The target is a BrnT family toxin from a Deltaproteobacteria bacterium: MRFRELEAEWDDDNIEHIARHGVTPEEVEEIVYEDCYPSWIVRGRRRGIKETRWTVFGQTCAGRYLIAVIAPYTQRGVWRAVTARDMEHHTRRRYQQWRRS

The starting nanobody, numbered sequentially along its chain: QVQLQESGGGLEQPGGSLRLSCATSGVSDDVLFVGWYRQAPGKQRELVATFLMGGGTDYADFVEGRFTISRDNAKNTVYLQMNGLRPEDTAVYYCHADVLDDEDDELKDYWGQGTQVTVSS

A model of the two together, with the target as the first chain:
């Protein structure tokens, strides 16, 4: 499922949250919208009353390998970042292999 | 709350086999990774094998096809089958899970206490 028709919704809370890992809103948007490289996108499990979350494994245009967790709010036309951080070495190799296939 | 408990370590001879088990509990959140790391004396902890969210597995290069990660979801247990053991495989093996915590929306790493694997020289 691609999120190209949804807008990113940013506020102080989720900007500060991803900033703990040195990640910017622009970097998350690049991997969610697949601006430079394709992203491996996996649907998470639904738990309780929480919205369905999606995990995005992608590479930014500058070459940074990121994992982002996002939540779509389709009726509001937006998605929100839940968290984001760098891929560890084993995840990076897995993503590169996936991307080549 | 996520808890990980390893078992199955021990002493083995070169060429031998061991099967490690990691009992998992309290996994109510999304699990991004679950698998095995190892740490030999004086070295940094390194990945051995892991399951990835959405399916699939990843192995460190040094595994060279000798180890296999598997799981039994009915028992909430992850296994590492270790064949063709070598003295350089001597290490403490740790179960590891990376989980998205619903309370604070952080990816959190959980580690077991470790199980010793010793391969005689």
């Amino acid at each position: 499922m691609r999120f190209r028709e949804l807008e990113a919704e940013w506020d102080d809370d989720n900007i500060e949250h991803i900033a703990r890992h040195g990640v910017t809103p622009e970097e998350v948007e690049e991997i969610v919208y697949e601006d430079c490289y394709p992203s491996w996108i996996v649907r998470g499990r639904r738990r309780g009353i929480k919205e369905t979350r999606w995990t995005v494994f992608g590479q930014t245009c500058a070459g940074r390998y990121l994992i982002a967790v996002i939540a779509p709010y389709t009726q509001r036309g937006v998605w929100r970042a839940v968290t984001a951080r760098d891929m560890e070495h084993h995840t990076r190799r897995r993503y590169q292999q996936w991307r080549r296939s | 709350q996520v808890q990980l408990q390893e078992s199955g370590g021990g002493l083995e001879q070169p060429g031998g086999s061991l099967r490690l088990s990691c009992a998992t509990s309290g996994v109510s959140d999304d699990v991004l990774f679950v698998g095995w790391y190892r740490q030999a004396p004086g070295k940094q902890r390194e990945l051995v094998a892991t399951f990835l969210m959405g399916g699939g597995t990843d192995y460190a290069d040094f595994v060279e096809g000798r180890f296999t990660i598997s799981r039994d979801n009915a028992k909430n247990t992850v296994y590492l089958q270790m064949n063709g053991l070598r003295p350089e495989d001597t290490a403490v093996y740790y179960c590891h899970a990376d989980v998205l915590d619903d309370e604070d929306d952080e990816l959190k790493d959980y580690w077991g206490q470790g199980t010793q694997v010793t391969v005689s020289s």

All structures and binding outcomes here are computed predictions, not measurements.

## Trial 1

With Phe33 to Lys in CDR1 and Leu52 to Phe in CDR2, the nanobody's predicted grip tightens greatly. Position 33 trades packing against the toxin's Ile67 and Thr91 for a salt bridge to Glu88. Position 52 leaves the toxin's Trp40 and lies against helical His90, Thr91 and Arg94. Either change could be responsible, and both enter the incumbent, the best design so far.

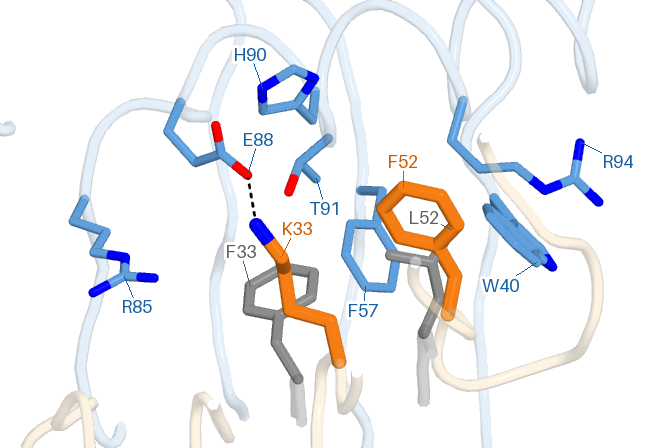
Leu52 to Phe and Phe33 to Lys near target Glu88, His90, Thr91 and Arg94, with old side chains gray, new ones orange and target residues blue. Each close-up shows one of several predicted models, with close polar atoms joined by dashes; the description keeps to bonds found in a majority of the models.

## Trial 2

The variant with Asp30 to Asn and Leu32 to Tyr, both in CDR1, is expected to bind far less tightly than the incumbent. Asp30 rests on the toxin's Gly44 and hydrogen-bonds to Arg45's backbone; Asn merely grazes Arg47. Tyr32 keeps the toxin's Ile67 and adds Phe57, without rescuing the pair.

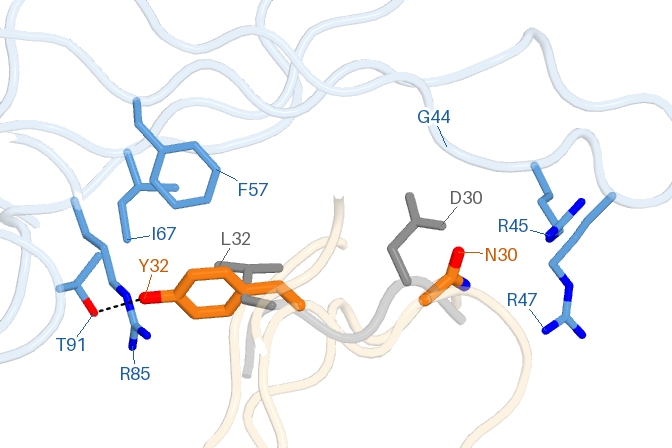
Leu32 to Tyr and Asp30 to Asn near target Gly44, Arg45, Phe57 and Ile67.

## Trial 3

If the binder acquires Asp30 to Asn and, in CDR2, Met53 to Leu, the modelled complex is less stable. Leu53 preserves packing on the toxin's Val42 and Thr55, whereas Asn30 again loses the backbone hydrogen bond, making it the likelier culprit.

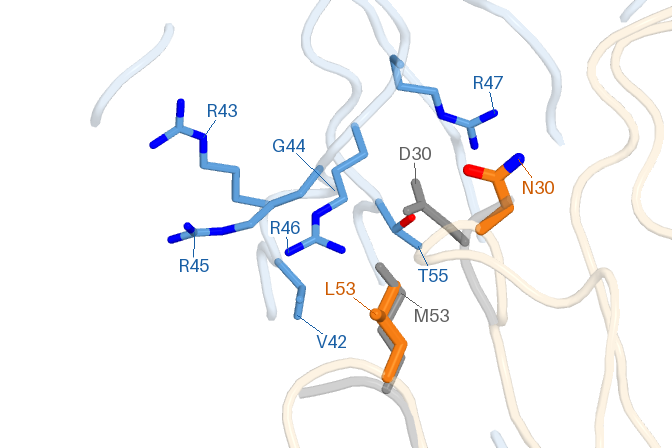
Met53 to Leu and Asp30 to Asn near target Val42, Gly44, Arg45 and Thr55.

## Trial 4

As for Leu32 to Tyr alone, predicted binding is worse. The ring leaves the toxin's Ile67 for Thr55 and Val69, hydrogen-bonding to Thr55. This strand surface may simply suit a compact aliphatic side chain better.

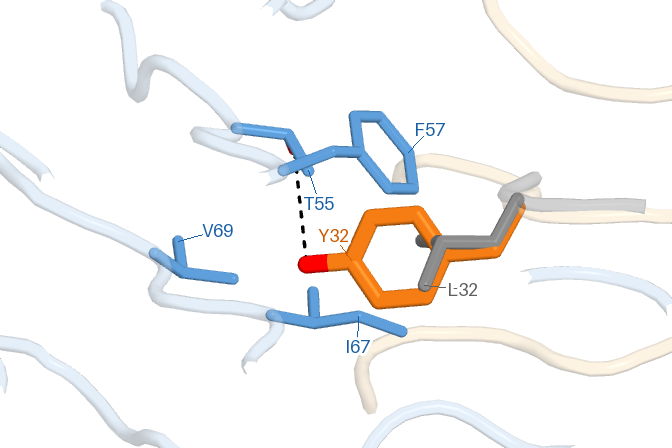
Leu32 to Tyr near target Thr55, Ile67 and Val69.

## Trial 5

With Asp30 to Ala and Lys33 to Tyr, the computed grip loosens sharply. Ala30 makes no lasting contact, Tyr33 swaps the salt bridge with the toxin's Glu88 for packing on Phe57, and the nanobody shifts position. Two polar anchors go together, so their costs cannot be separated.

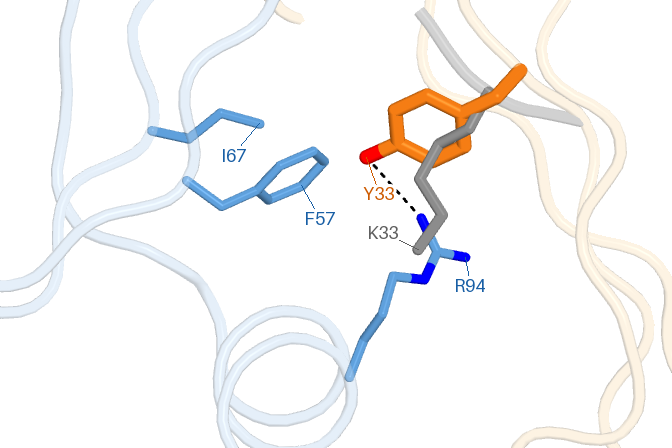
Lys33 to Tyr near target Phe57, Ile67 and Arg94, with the old binder laid onto the new pose.

## Trial 6

Combining Asp30 to Asn with Asp105 to Gly in CDR3 is predicted to weaken binding severely. No reliable pose emerges. Glycine cannot supply Asp105's salt bridge to the toxin's Arg53 or its side-chain packing on Val82, and may leave the loop floppier.

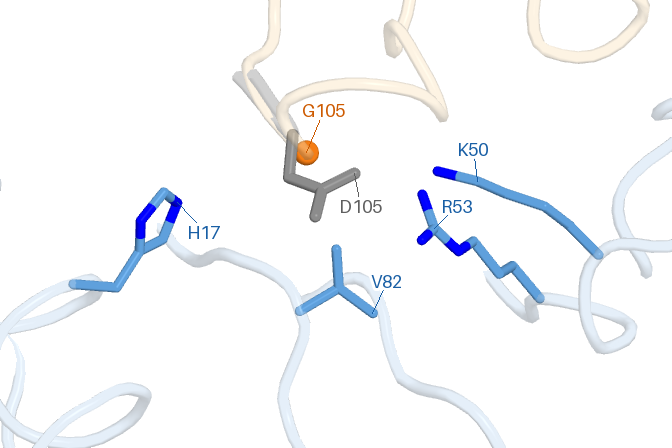
Asp105 to Gly near target His17, Arg53 and Val82, with the variant laid onto the earlier pose.

## Trial 7

Given only Asp105 to Thr, the complex is expected to be less stable. Threonine keeps the toxin's Val82 and gains hydrogen bonds to His17 and Thr83, but loses the Arg53 salt bridge. The charge seems worth more than these neutral contacts.

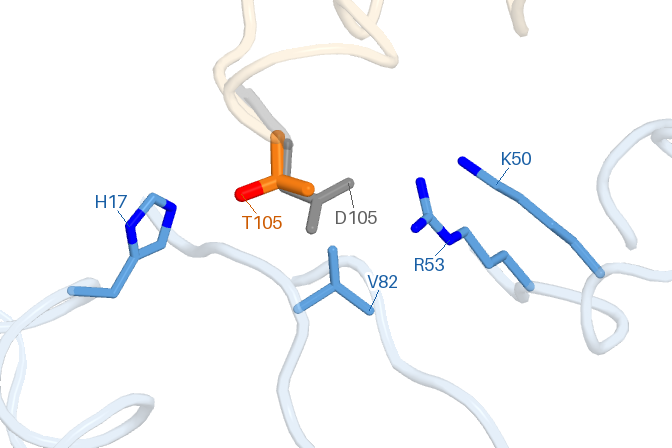
Asp105 to Thr near target His17, Arg53 and Val82.

## Trial 8

For Asp98 to Phe in CDR3, the prediction is better binding. A salt bridge to the toxin's Arg85 gives way to packing on Ile67, and the binder's Lys33 gains a hydrogen bond to the toxin's His90. Covering a hydrophobic strand residue plausibly outweighs the ion pair. Phe98 joins Lys33 and Phe52 in the incumbent.

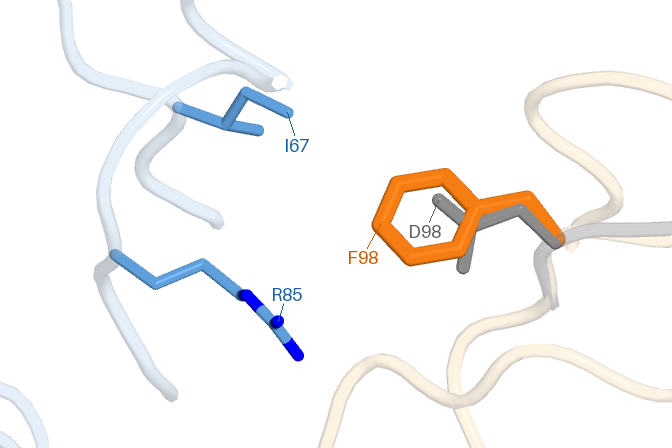
Asp98 to Phe near target Ile67 and Arg85.

## Trial 9

With Leu32 to Tyr and Met53 to Leu, the modelled grip loosens. Both keep their toxin partners, Tyr32 adding a hydrogen bond to Thr55 and Leu53 reaching Phe57. The contacts do not explain the decline, though Tyr32 has already fared worse alone.

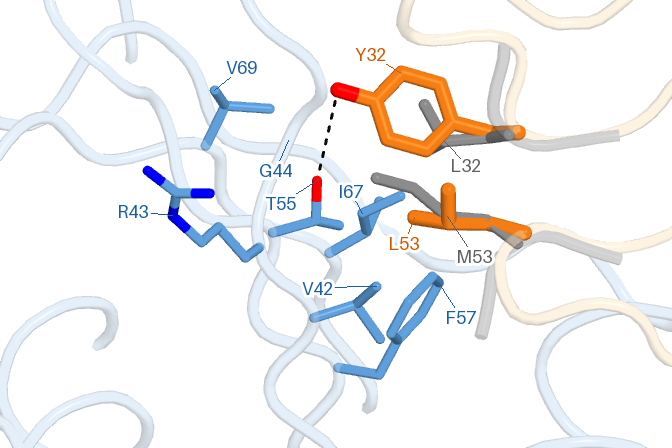
Met53 to Leu and Leu32 to Tyr near target Val42, Thr55, Phe57 and Ile67.

## Trial 10

On the Phe98 background, Asp30 to Asn with Leu32 to Tyr is predicted to bind less tightly than the incumbent. Asn30 lets go of the toxin's Gly44 and Arg45, while Tyr32 hydrogen-bonds to Thr55 but abandons Ile67.

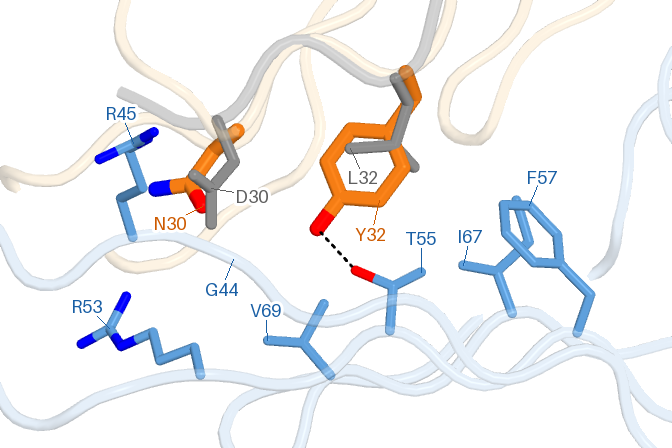
Leu32 to Tyr and Asp30 to Asn near target Gly44, Arg45, Thr55 and Ile67.

## Trial 11

Should CDR2 take Phe52 to Thr and Gly55 to Glu, the computed complex becomes less stable. The smaller Thr52 keeps the toxin's Arg94 but loses Thr91. Glu55 forfeits glycine's backbone hydrogen bond to Arg94 and, despite its charge, finds no steady partner.

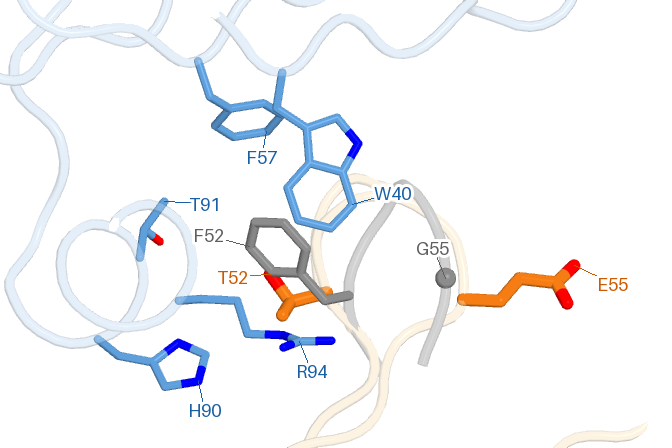
Phe52 to Thr and Gly55 to Glu near target Thr91 and Arg94.

## Trial 12

Next come Phe52 to His and Asp105 to Ala, and predicted binding is worse. His52 also loses the toxin's Thr91. Ala105 makes backbone hydrogen bonds but surrenders the toxin's Arg53 and Val82. Either loss could matter.

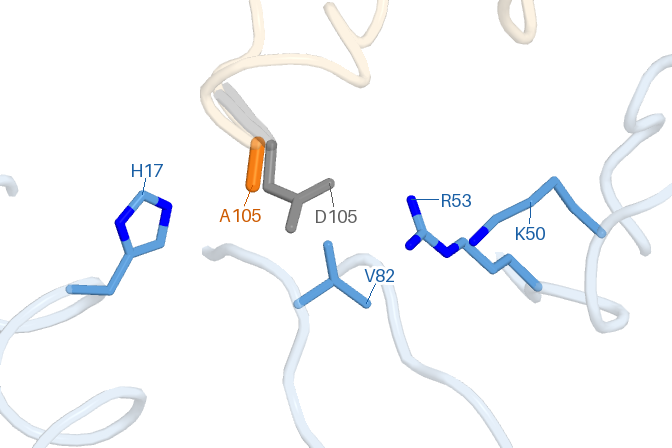
Asp105 to Ala near target His17, Arg53 and Val82.

## Trial 13

Leu32 to Arg loosens the predicted grip. Arginine hydrogen-bonds to the toxin's Thr55 but loses leucine's packing there and on Ile67, while the binder's Asp30 loses its hydrogen bond. As with tyrosine, a larger, more polar residue seems a poorer fit.

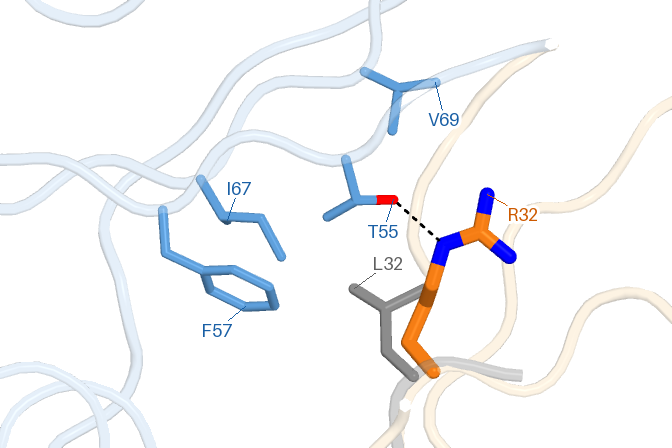
Leu32 to Arg near target Thr55 and Ile67.

## Trial 14

Taken alone, Asp104 to His in CDR3 is expected to bind about as tightly as the incumbent. Either residue only brushes the toxin's His17, so little seems at stake. The incumbent keeps Asp104.

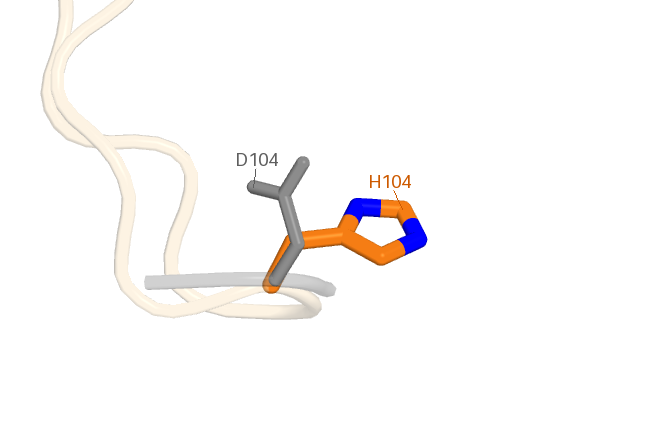
Asp104 to His, with no target residue close enough to draw.

## Trial 15

With Asp30 to Glu and, in CDR3, Leu107 to Asp, the complex is predicted to be far less stable. No dependable pose remains. Leu107 had packed against the toxin's Ile67, Thr83 and Arg85, and burying a carboxylate there is probably costly, though the longer Glu30 may contribute.

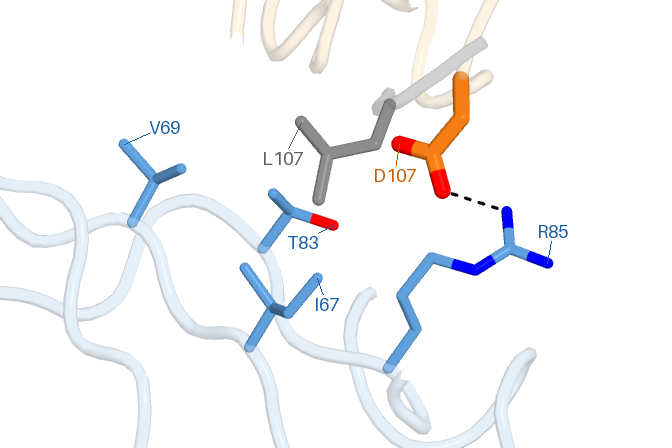
Leu107 to Asp near target Ile67, Thr83 and Arg85.

## Trial 16

For Gly55 to Ile, modelled binding is worse. Isoleucine keeps the backbone hydrogen bond to the toxin's Arg94 and adds packing on Trp40, Phe57 and Arg94. However, the binder's Asp58 loses its salt bridge to Arg94 and its Met53 leaves the toxin's Thr55, as both did in the Glu55 variant. A side chain here may disturb CDR2.

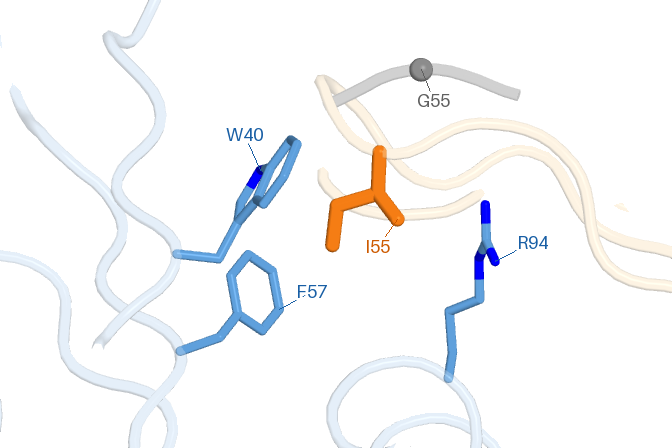
Gly55 to Ile near target Trp40, Phe57 and Arg94.

## Trial 17

With Leu100 to Glu and Leu107 to Thr in CDR3, the computed grip loosens greatly. Glu100 retains its packing and gains salt bridges to the toxin's Arg47 and Arg53. Thr107 hydrogen-bonds to Arg85 but loses all of leucine's packing. That loss is the more visible suspect, although neither mutation is isolated.

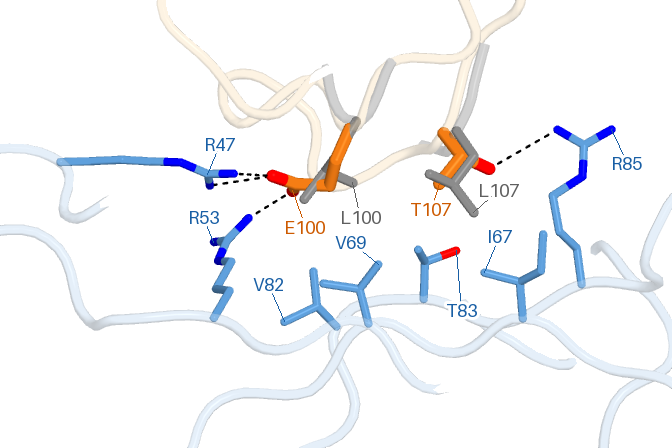
Leu100 to Glu and Leu107 to Thr near target Arg47, Arg53, Ile67 and Arg85.

## Trial 18

The variant with Leu32 to Asp and, in CDR3, Glu106 to Arg is expected to bind far less tightly. Its pose is unresolved. Glu106 had packed on the toxin's His17, paired with Arg20 and hydrogen-bonded to His21, so arginine likely brings repulsion. Asp32 meanwhile puts charge where leucine covered the toxin's Ile67.

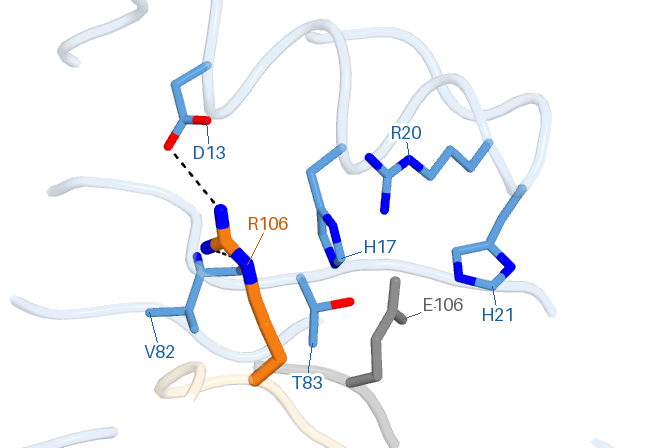
Glu106 to Arg near target His17, Arg20 and His21.

## What the target wants

The best design comes from trial 8, carrying Phe33 to Lys, Leu52 to Phe and Asp98 to Phe, and is predicted to bind far better than the start: QVQLQESGGGLEQPGGSLRLSCATSGVSDDVLKVGWYRQAPGKQRELVATFFMGGGTDYADFVEGRFTISRDNAKNTVYLQMNGLRPEDTAVYYCHAFVLDDEDDELKDYWGQGTQVTVSS

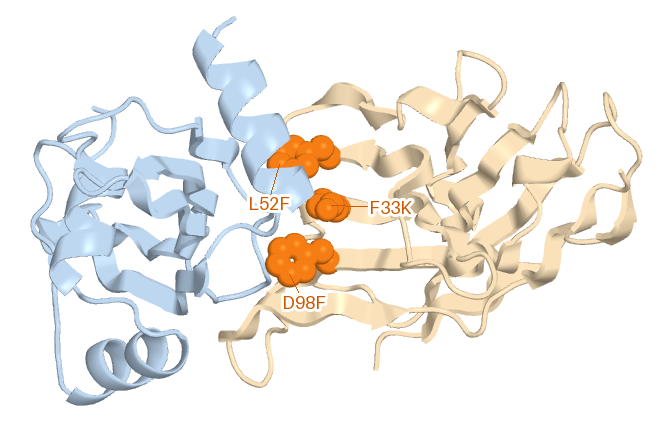
The final complex, with the target pale blue, the binder pale orange and side chains differing from the start as orange spheres.

The predictions favor a hydrophobic center, with the binder's Leu32, Phe98 and Leu107 all covering the toxin's Ile67. Alongside it, they favor binder Phe52 against toxin Thr91 and Arg94, binder Lys33 facing toxin Glu88, and glycine at binder position 55.

Around that center, they favor acidic binder residues: Asp105 for the toxin's Arg53, Glu106 for its Arg20, and Asp30 for the backbone of its Arg45. The evidence is most direct at binder positions 32, 55, 98 and 105, since the others changed only in pairs. Binder position 104 tolerates histidine.

The predictions argue against polar replacements for the central leucines, added bulk at binder position 55, and removing or reversing those acidic anchors. Extra hydrogen bonds or salt bridges do not by themselves improve predicted binding.